Reshaping a nanobody against a phage connector protein

The starting design is a 123-residue nanobody that rests mainly through its CDR2 and CDR3 loops on a phage gp6-like head-tail connector protein from Weissella. Nothing here is measured experimentally: structures and binding effects are computational predictions.

Target: MEYKELSEPTDALALLKMLKKRLHIFHDEEDEMLKDILDASVEVVTQFTGVTNLENATYRNLILTRAMYVFNDQAEFFFENYRTEINDLALMDGGEHVAEQKTANA

Starting nanobody: QVQLQESGGGLVQAGGSLRLSCAASGQTSSLKTMGWFRQAPGKEREFVALIRLKVESTYYADSVQGRFTISRDNAETTVYLQMNSLKPEDTAVYYCAAGPRTFVIPEGEFDYWGQGTQVTVSS

Computed backbone of the complex, before any changes:
């Protein structure tokens, strides 16, 4: 009753499992670090998009993608590489929280 | 560094309702999940409900699903448990718990606990 009936609806444990699959991690030794990265990624993506609903598939995918960038020490590239997806999600949610866009300075 | 204070317990007849509150104080900005547990005399403490503070997510034990609702005040770090259709089996001390992670399983990741509030449901 205590543990297995309290498994997350697909939002928390599913995200950790999905992140581990994307990173090709098949052990549990880094789970605490990955959970920390996911928590931080929730905050960053929420700040950029204004979305808080984990049932939104685009929102979940952005969280996972940001976590992968952080894990690979490439966090500074996340926003620029996913600017369109971030801005589209922010606009679809009806908020004025359009992620700050960096215009190409070419 | 976080203190949790429960309130709202009491005596109620079966079929009645109660609303519990849990106010967090101290360094509450680090909290990402809050929840409720209960312990009846002679039984092990059991999970009741949790709410994630940074995302829209709640989760309930099967025994209370559909009767209890966890909610929160976004302006304050205060969580509520609305308990409807109460049964004598719901008689217990109810504890508020809180922890620093959104991605939690109940027993492993709650760092802070309140003192408990008694709920007694008479038949």
């Amino acid at each position: 009753m205590e543990y297995k009936e309290l498994s997350e609806p697909t939002d928390a444990l599913a995200l950790l499992k999905m992140l581990k699959k994307r990173l090709h991690i098949f052990h549990d030794e880094e789970d605490e670090m990955l959970k920390d990265i996911l928590d931080a990624s929730v905050e960053v993506v929420t700040q950029f998009t204004g979305v808080t609903n984990l049932e939104n598939a685009t929102y979940r995918n952005l969280i996972l993608t940001r976590a992968m960038y952080v894990f690979n020490d490439q966090a500074e590239f996340f926003f620029e590489n996913y600017r369109t997806e971030i801005n589209d999600l922010a606009l679809m949610d009806g908020g004025e929280h359009v992620a700050e866009q960096k215009t190409a300075n070419a | 560094q976080v203190q949790l204070q429960e309130s709202g317990g009491g005596l109620v007849q079966a079929g009645g309702s109660l609303r519990l509150s849990c106010a967090a104080s101290g360094q509450t900005s680090s909290l990402k999940t809050m929840g409720w547990f209960r312990q009846a005399p002679g039984k092990e403490r059991e999970f009741v409900a949790l709410i994630r503070l940074k995302v829209e997510s709640t989760y309930y034990a099967d025994s209370v699903q559909g009767r209890f609702t966890i909610s929160r005040d976004n302006a304050e770090t205060t969580v509520y448990l609305q308990m409807n259709s109460l049964k004598p089996e719901d008689t217990a001390v109810y504890y508020c718990a809180a922890g620093p992670r959104t991605f939690v399983i109940p027993e492993g990741e709650f760092d802070y606990w309140g003192q408990g509030t008694q709920v007694t449901v008479s038949s």

Numbering runs sequentially along each chain. The nanobody's F103 nestles between target helices, while its K32, R52 and R101 form salt bridges with acidic target residues. Every swap is made in the nanobody, and each mutant is compared with the parent sequence, the best design so far.

Q: R52 pairs with target D11, and Y59 rests on target L6 and P9. What does R52N/Y59V do?

A: It is predicted to impair binding. No reliable pose emerges, perhaps because a charge pair and an aromatic surface disappear together.

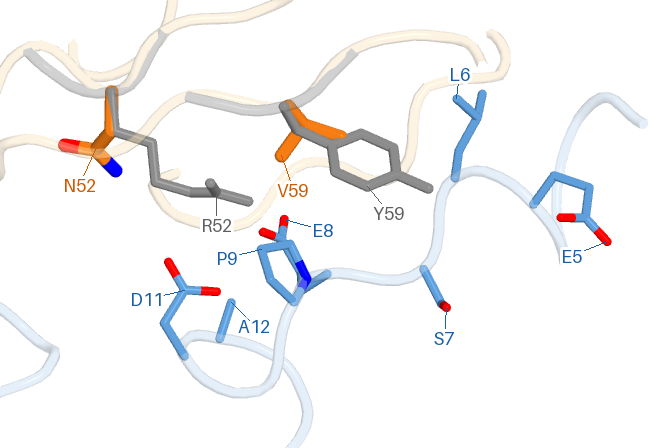
R52N/Y59V overlaid on the parent pose near target L6, P9 and D11, with old side chains gray, new ones orange and target residues blue. The close-ups each come from a single predicted structure, whose polar contacts are dashed; the discussion ignores those that don't recur across predictions.

Q: S57 hydrogen-bonds to target D11, and E107 lies against target Y3, near E2. How does S57R/E107F fare?

A: This pair is predicted to be harmful. The mutant cannot be placed with confidence; the added bulk may fit poorly.

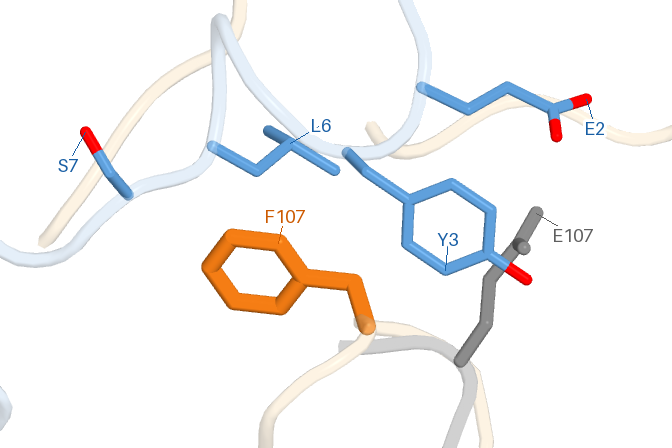
E107F on the parent pose, beside target E2 and Y3.

Q: T58 has no stable contact, Y59 meets target L6 and P9, and F103 touches target A12, L15, L38, D39 and V42. What about T58I/Y59W/F103Y?

A: The predicted effect is deleterious, and the pose is uncertain. Burying a hydroxyl at 103 could be costly, though any of the swaps might be responsible.

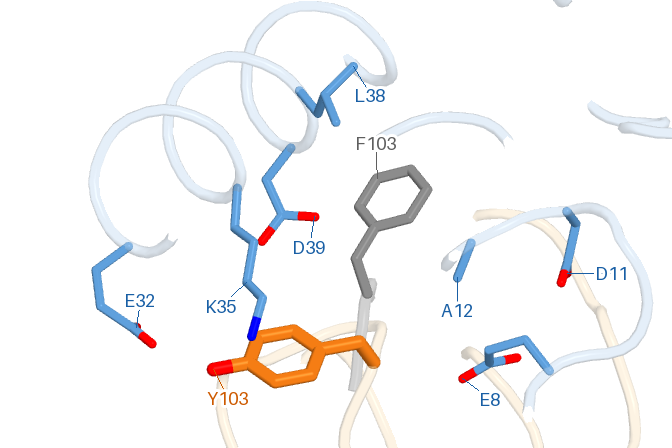
F103Y on the parent pose, among target A12, L38 and D39.

Q: E56 hydrogen-bonds to target T52 and T102 to target D39, while V104 has no regular partner. What follows from E56D/T102N/V104P?

A: Binding is predicted to suffer, with no dependable pose. Altered hydrogen-bond geometry or a proline constraining CDR3 could explain it.

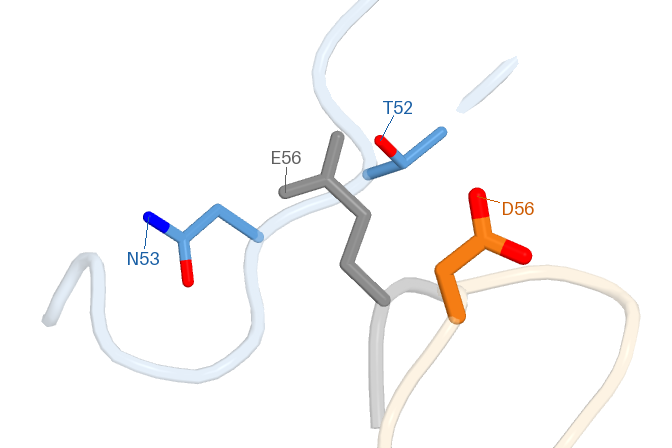
E56D on the parent pose, near target T52 and N53.

Q: T102 bonds to target D39, F103 sits between the helices, and G108 makes no lasting contact. What does T102I/F103I/G108E do?

A: It is predicted to improve binding and becomes the parent sequence. Both isoleucines hydrogen-bond through their backbones to target D39. I102 also leans on target D39 and V42, and I103 on target A12, K35 and L38. Better nonpolar packing plausibly outweighs placing E108 near the target's like-charged E32.

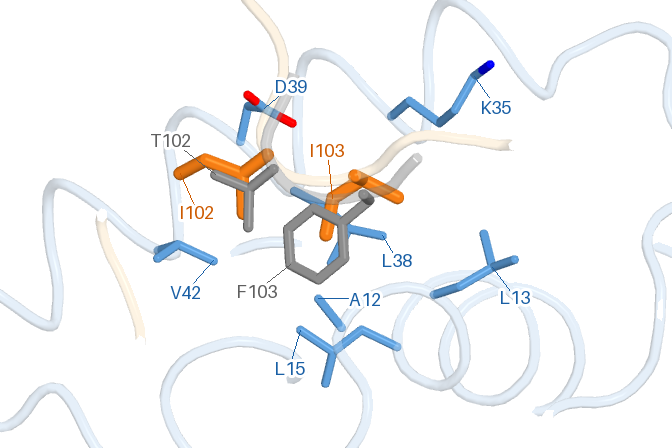
T102I/F103I with target A12, K35, L38, D39 and V42.

Q: V55 touches target L54, and V104 grazes target L13. How about V55S/V104F?

A: It is predicted to be very harmful. No trustworthy pose remains; phenylalanine may crowd the helices, while serine gives up nonpolar surface.

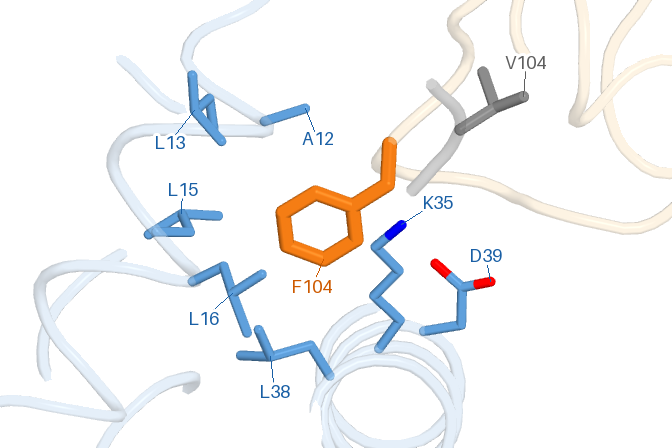
V104F near target A12, L13 and L16.

Q: R52 meets target D11 and A12, I103 lies between the helices, and E108 is near target E32. What happens with R52Y/I103F/E108G?

A: Impaired binding is predicted. Y52 keeps the contact with target A12 but loses the salt bridge, and F103 still packs but lacks the backbone bond to target D39. These losses may outweigh a new bridge from nanobody K32 to that aspartate.

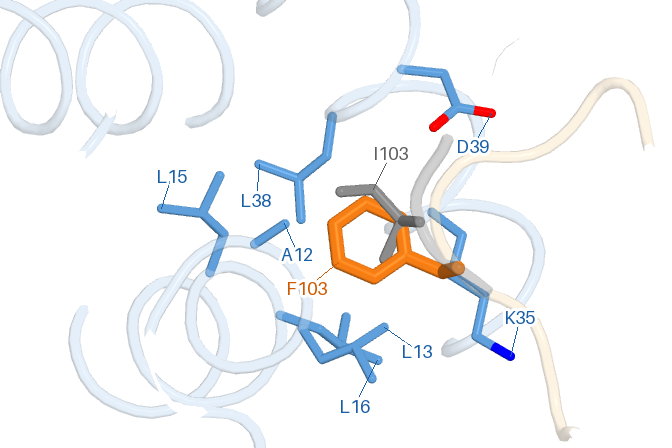
I103F among target A12, L13, K35 and L38.

Q: R52 pairs with target D11, E56 holds target T52 and N53, and E108 neighbors target E32. What does R52I/E56G/E108D bring?

A: The combination is predicted to be deleterious. The pose shifts, and the new residues make little or no contact. Nanobody K54 replaces K32 as the partner of target E43, probably too little to offset the lost CDR2 bonds.

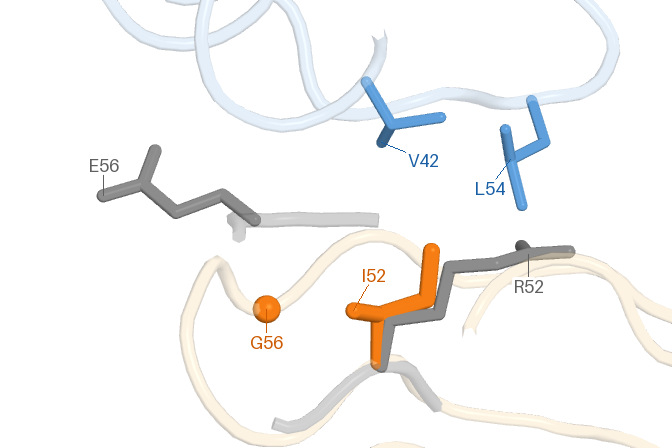
R52I/E56G near target V42 and L54, with the parent overlaid on the mutant pose.

Q: K54 only brushes target T52, and P106 has no consistent contact. What comes of K54S/P106T?

A: It is predicted to improve binding greatly, and both swaps are carried forward. S54 still only brushes the target, but T106 lies along target Y3, K4 and E5. The pose shifts, bringing framework residues F37 and F47 onto target L6 and pairing framework E44 with target K4. Removing proline may let CDR3 follow the target's N-terminal stretch, although neither swap is tested alone.

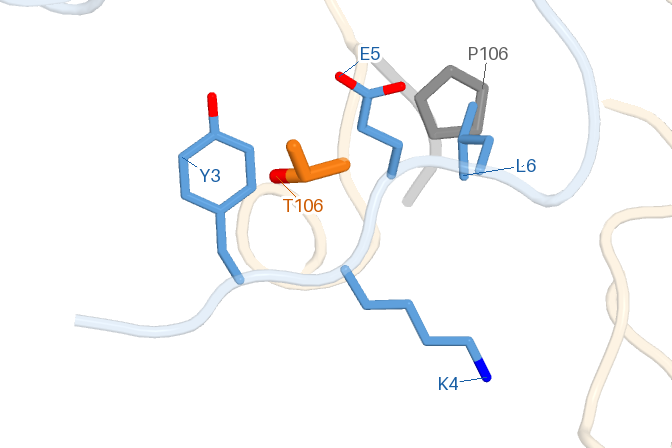
P106T beside target Y3, K4 and E5, with the parent overlaid on the mutant pose.

Q: V55 now touches target T52, R101 pairs with target E32 and D36, and I103 contacts target A12, K35, L38 and D39. How does V55T/R101A/I103Q do?

A: A strongly deleterious effect is predicted, without a reliable pose. Removing salt bridges while putting an amide into a largely nonpolar site is a likely cause.

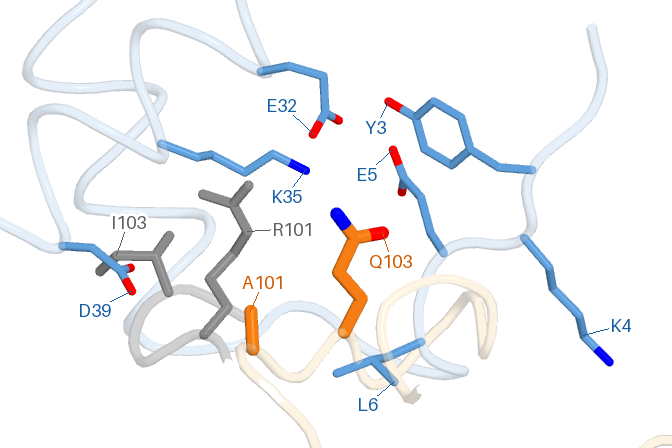
R101A/I103Q on the parent pose, near target E32, K35 and D39.

Q: E56, V104 and I105 make backbone hydrogen bonds to target T52, T10 and L6 respectively, and I105 also touches target A12, L13 and L16. What about E56G/V104P/I105T?

A: This mutant is predicted to be harmful. T105 gains a hydrogen bond to target K35, but those backbone bonds vanish, along with framework packing on target L6. A loosened hold on the N-terminal stretch may be the cost.

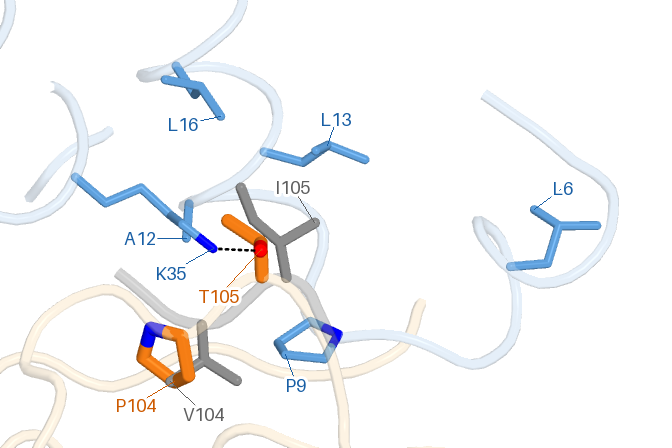
V104P/I105T with target L6, P9, A12 and K35.

Q: I103 sits between the helices, bonded to target D39, and T106 lines target Y3 through E5. What does I103D/T106I do?

A: It is predicted to impair binding severely. The pose is unresolved, but burying a negative charge beside target D39 would probably be unfavorable.

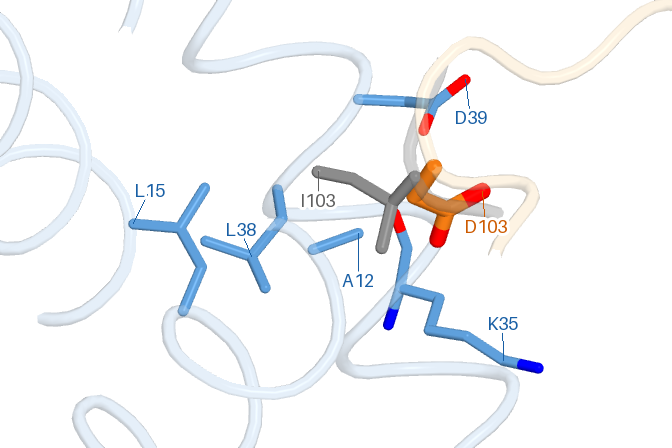
I103D on the parent pose, near target A12, L38 and D39.

Q: I103 and I105 together cover target A12, L13, L16 and L38. How does I103G/I105F turn out?

A: The swaps are predicted to be highly deleterious, leaving no convincing pose. Glycine may open a cavity that a neighboring phenylalanine cannot fill.

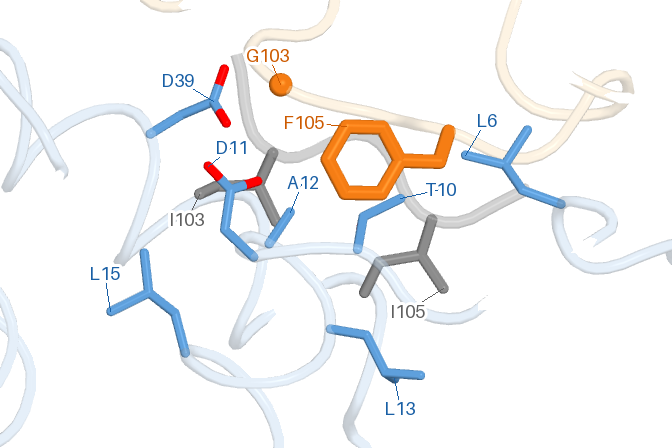
I103G/I105F on the parent pose, near target L6, A12 and L13.

Q: R52 contacts target D11 and L54, V104 bonds to target T10, and I105 meets target L6, A12, L13 and L16. What is the effect of R52Y/V104P/I105T?

A: It is predicted to be very harmful. Y52 retains target L54 but loses the salt bridge, and P104 makes only glancing contact. T105 bonds to target L6 and K35 without isoleucine's packing. The missing charge and a constrained loop may compound each other.

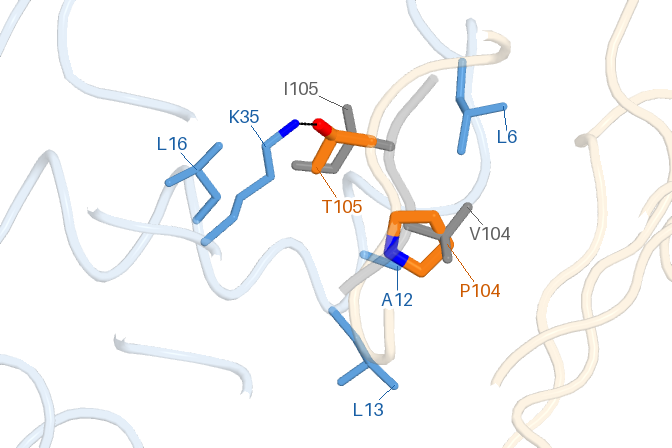
V104P/I105T among target L6, A12, L13 and K35.

Q: V55 touches target T52, Y59 covers target P9 through D11, and V104 bonds to target T10. What happens with V55I/Y59G/V104A?

A: These swaps are predicted to impair binding. I55 reaches target V42, T52 and L54, but G59 and A104 scarcely touch anything. Losing the tyrosine's packing and its hydrogen bond to the backbone of target P9 probably matters.

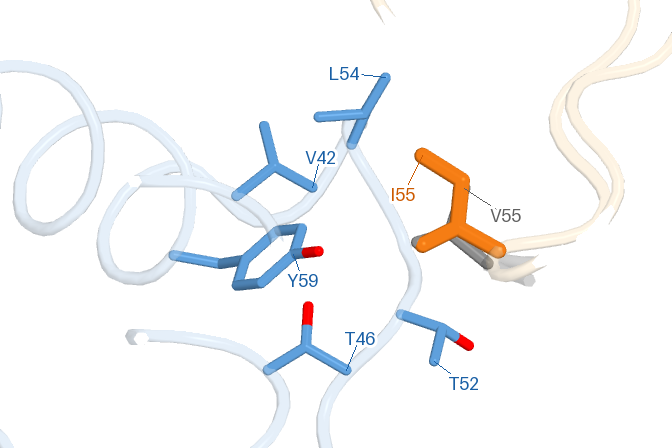
V55I near target V42, T52 and L54.

Q: V55 rests on target T52, I105 on target A12, L13 and L16, and E109 pairs with target K35. What does V55L/I105T/E109D do?

A: It is predicted to be beneficial and becomes the parent sequence. L55 adds target V42, and D109 keeps the salt bridge. T105 retains target A12, L13 and the backbone bond to L6, and hydrogen-bonds to target K35. The added contacts may explain the gain. Both earlier I105T mutants also carry V104P, which suggests that their accompanying swaps are the trouble.

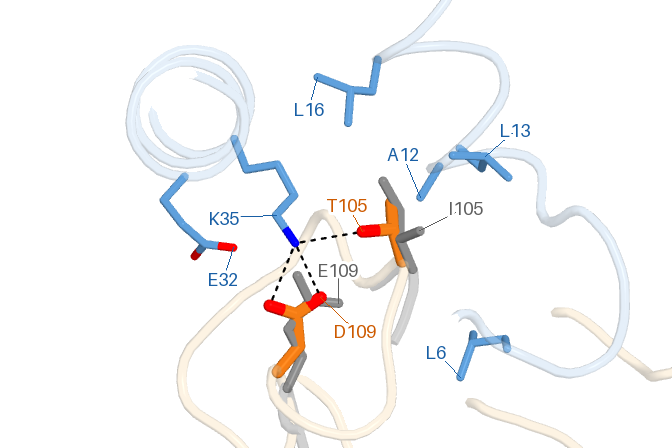
I105T/E109D with target L6, A12, L13, E32 and K35.

The best design overall is K54S/V55L/T102I/F103I/I105T/P106T/G108E/E109D. It is predicted to bind far better than the start, with a confidently modelled interface.

Final nanobody: QVQLQESGGGLVQAGGSLRLSCAASGQTSSLKTMGWFRQAPGKEREFVALIRLSLESTYYADSVQGRFTISRDNAETTVYLQMNSLKPEDTAVYYCAAGPRIIVTTEEDFDYWGQGTQVTVSS

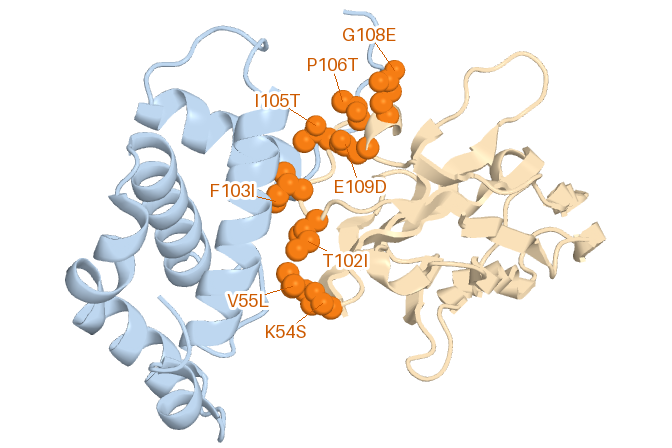
The final complex, with the target pale blue, the nanobody pale orange and side chains that differ from the start as orange spheres.

The predictions favor a binder that grips both the target's helices and its N-terminal stretch. On the helices, isoleucines at 102 and 103 supply nonpolar packing and backbone bonds to target D39, while L55 covers target V42. Threonines at 105 and 106 follow the N-terminal stretch, supported by aromatic F37, F47 and Y59. Positive side chains at 32, 52 and 101 meet the target's acids, and negative ones at 44 and 109 meet its lysines.

They disfavor mutants that remove the nanobody's R52 or Y59, shorten E56, replace V104, or put glycine or a polar side chain at 103. Because the swaps always come in groups, each of these single-position lessons remains an inference.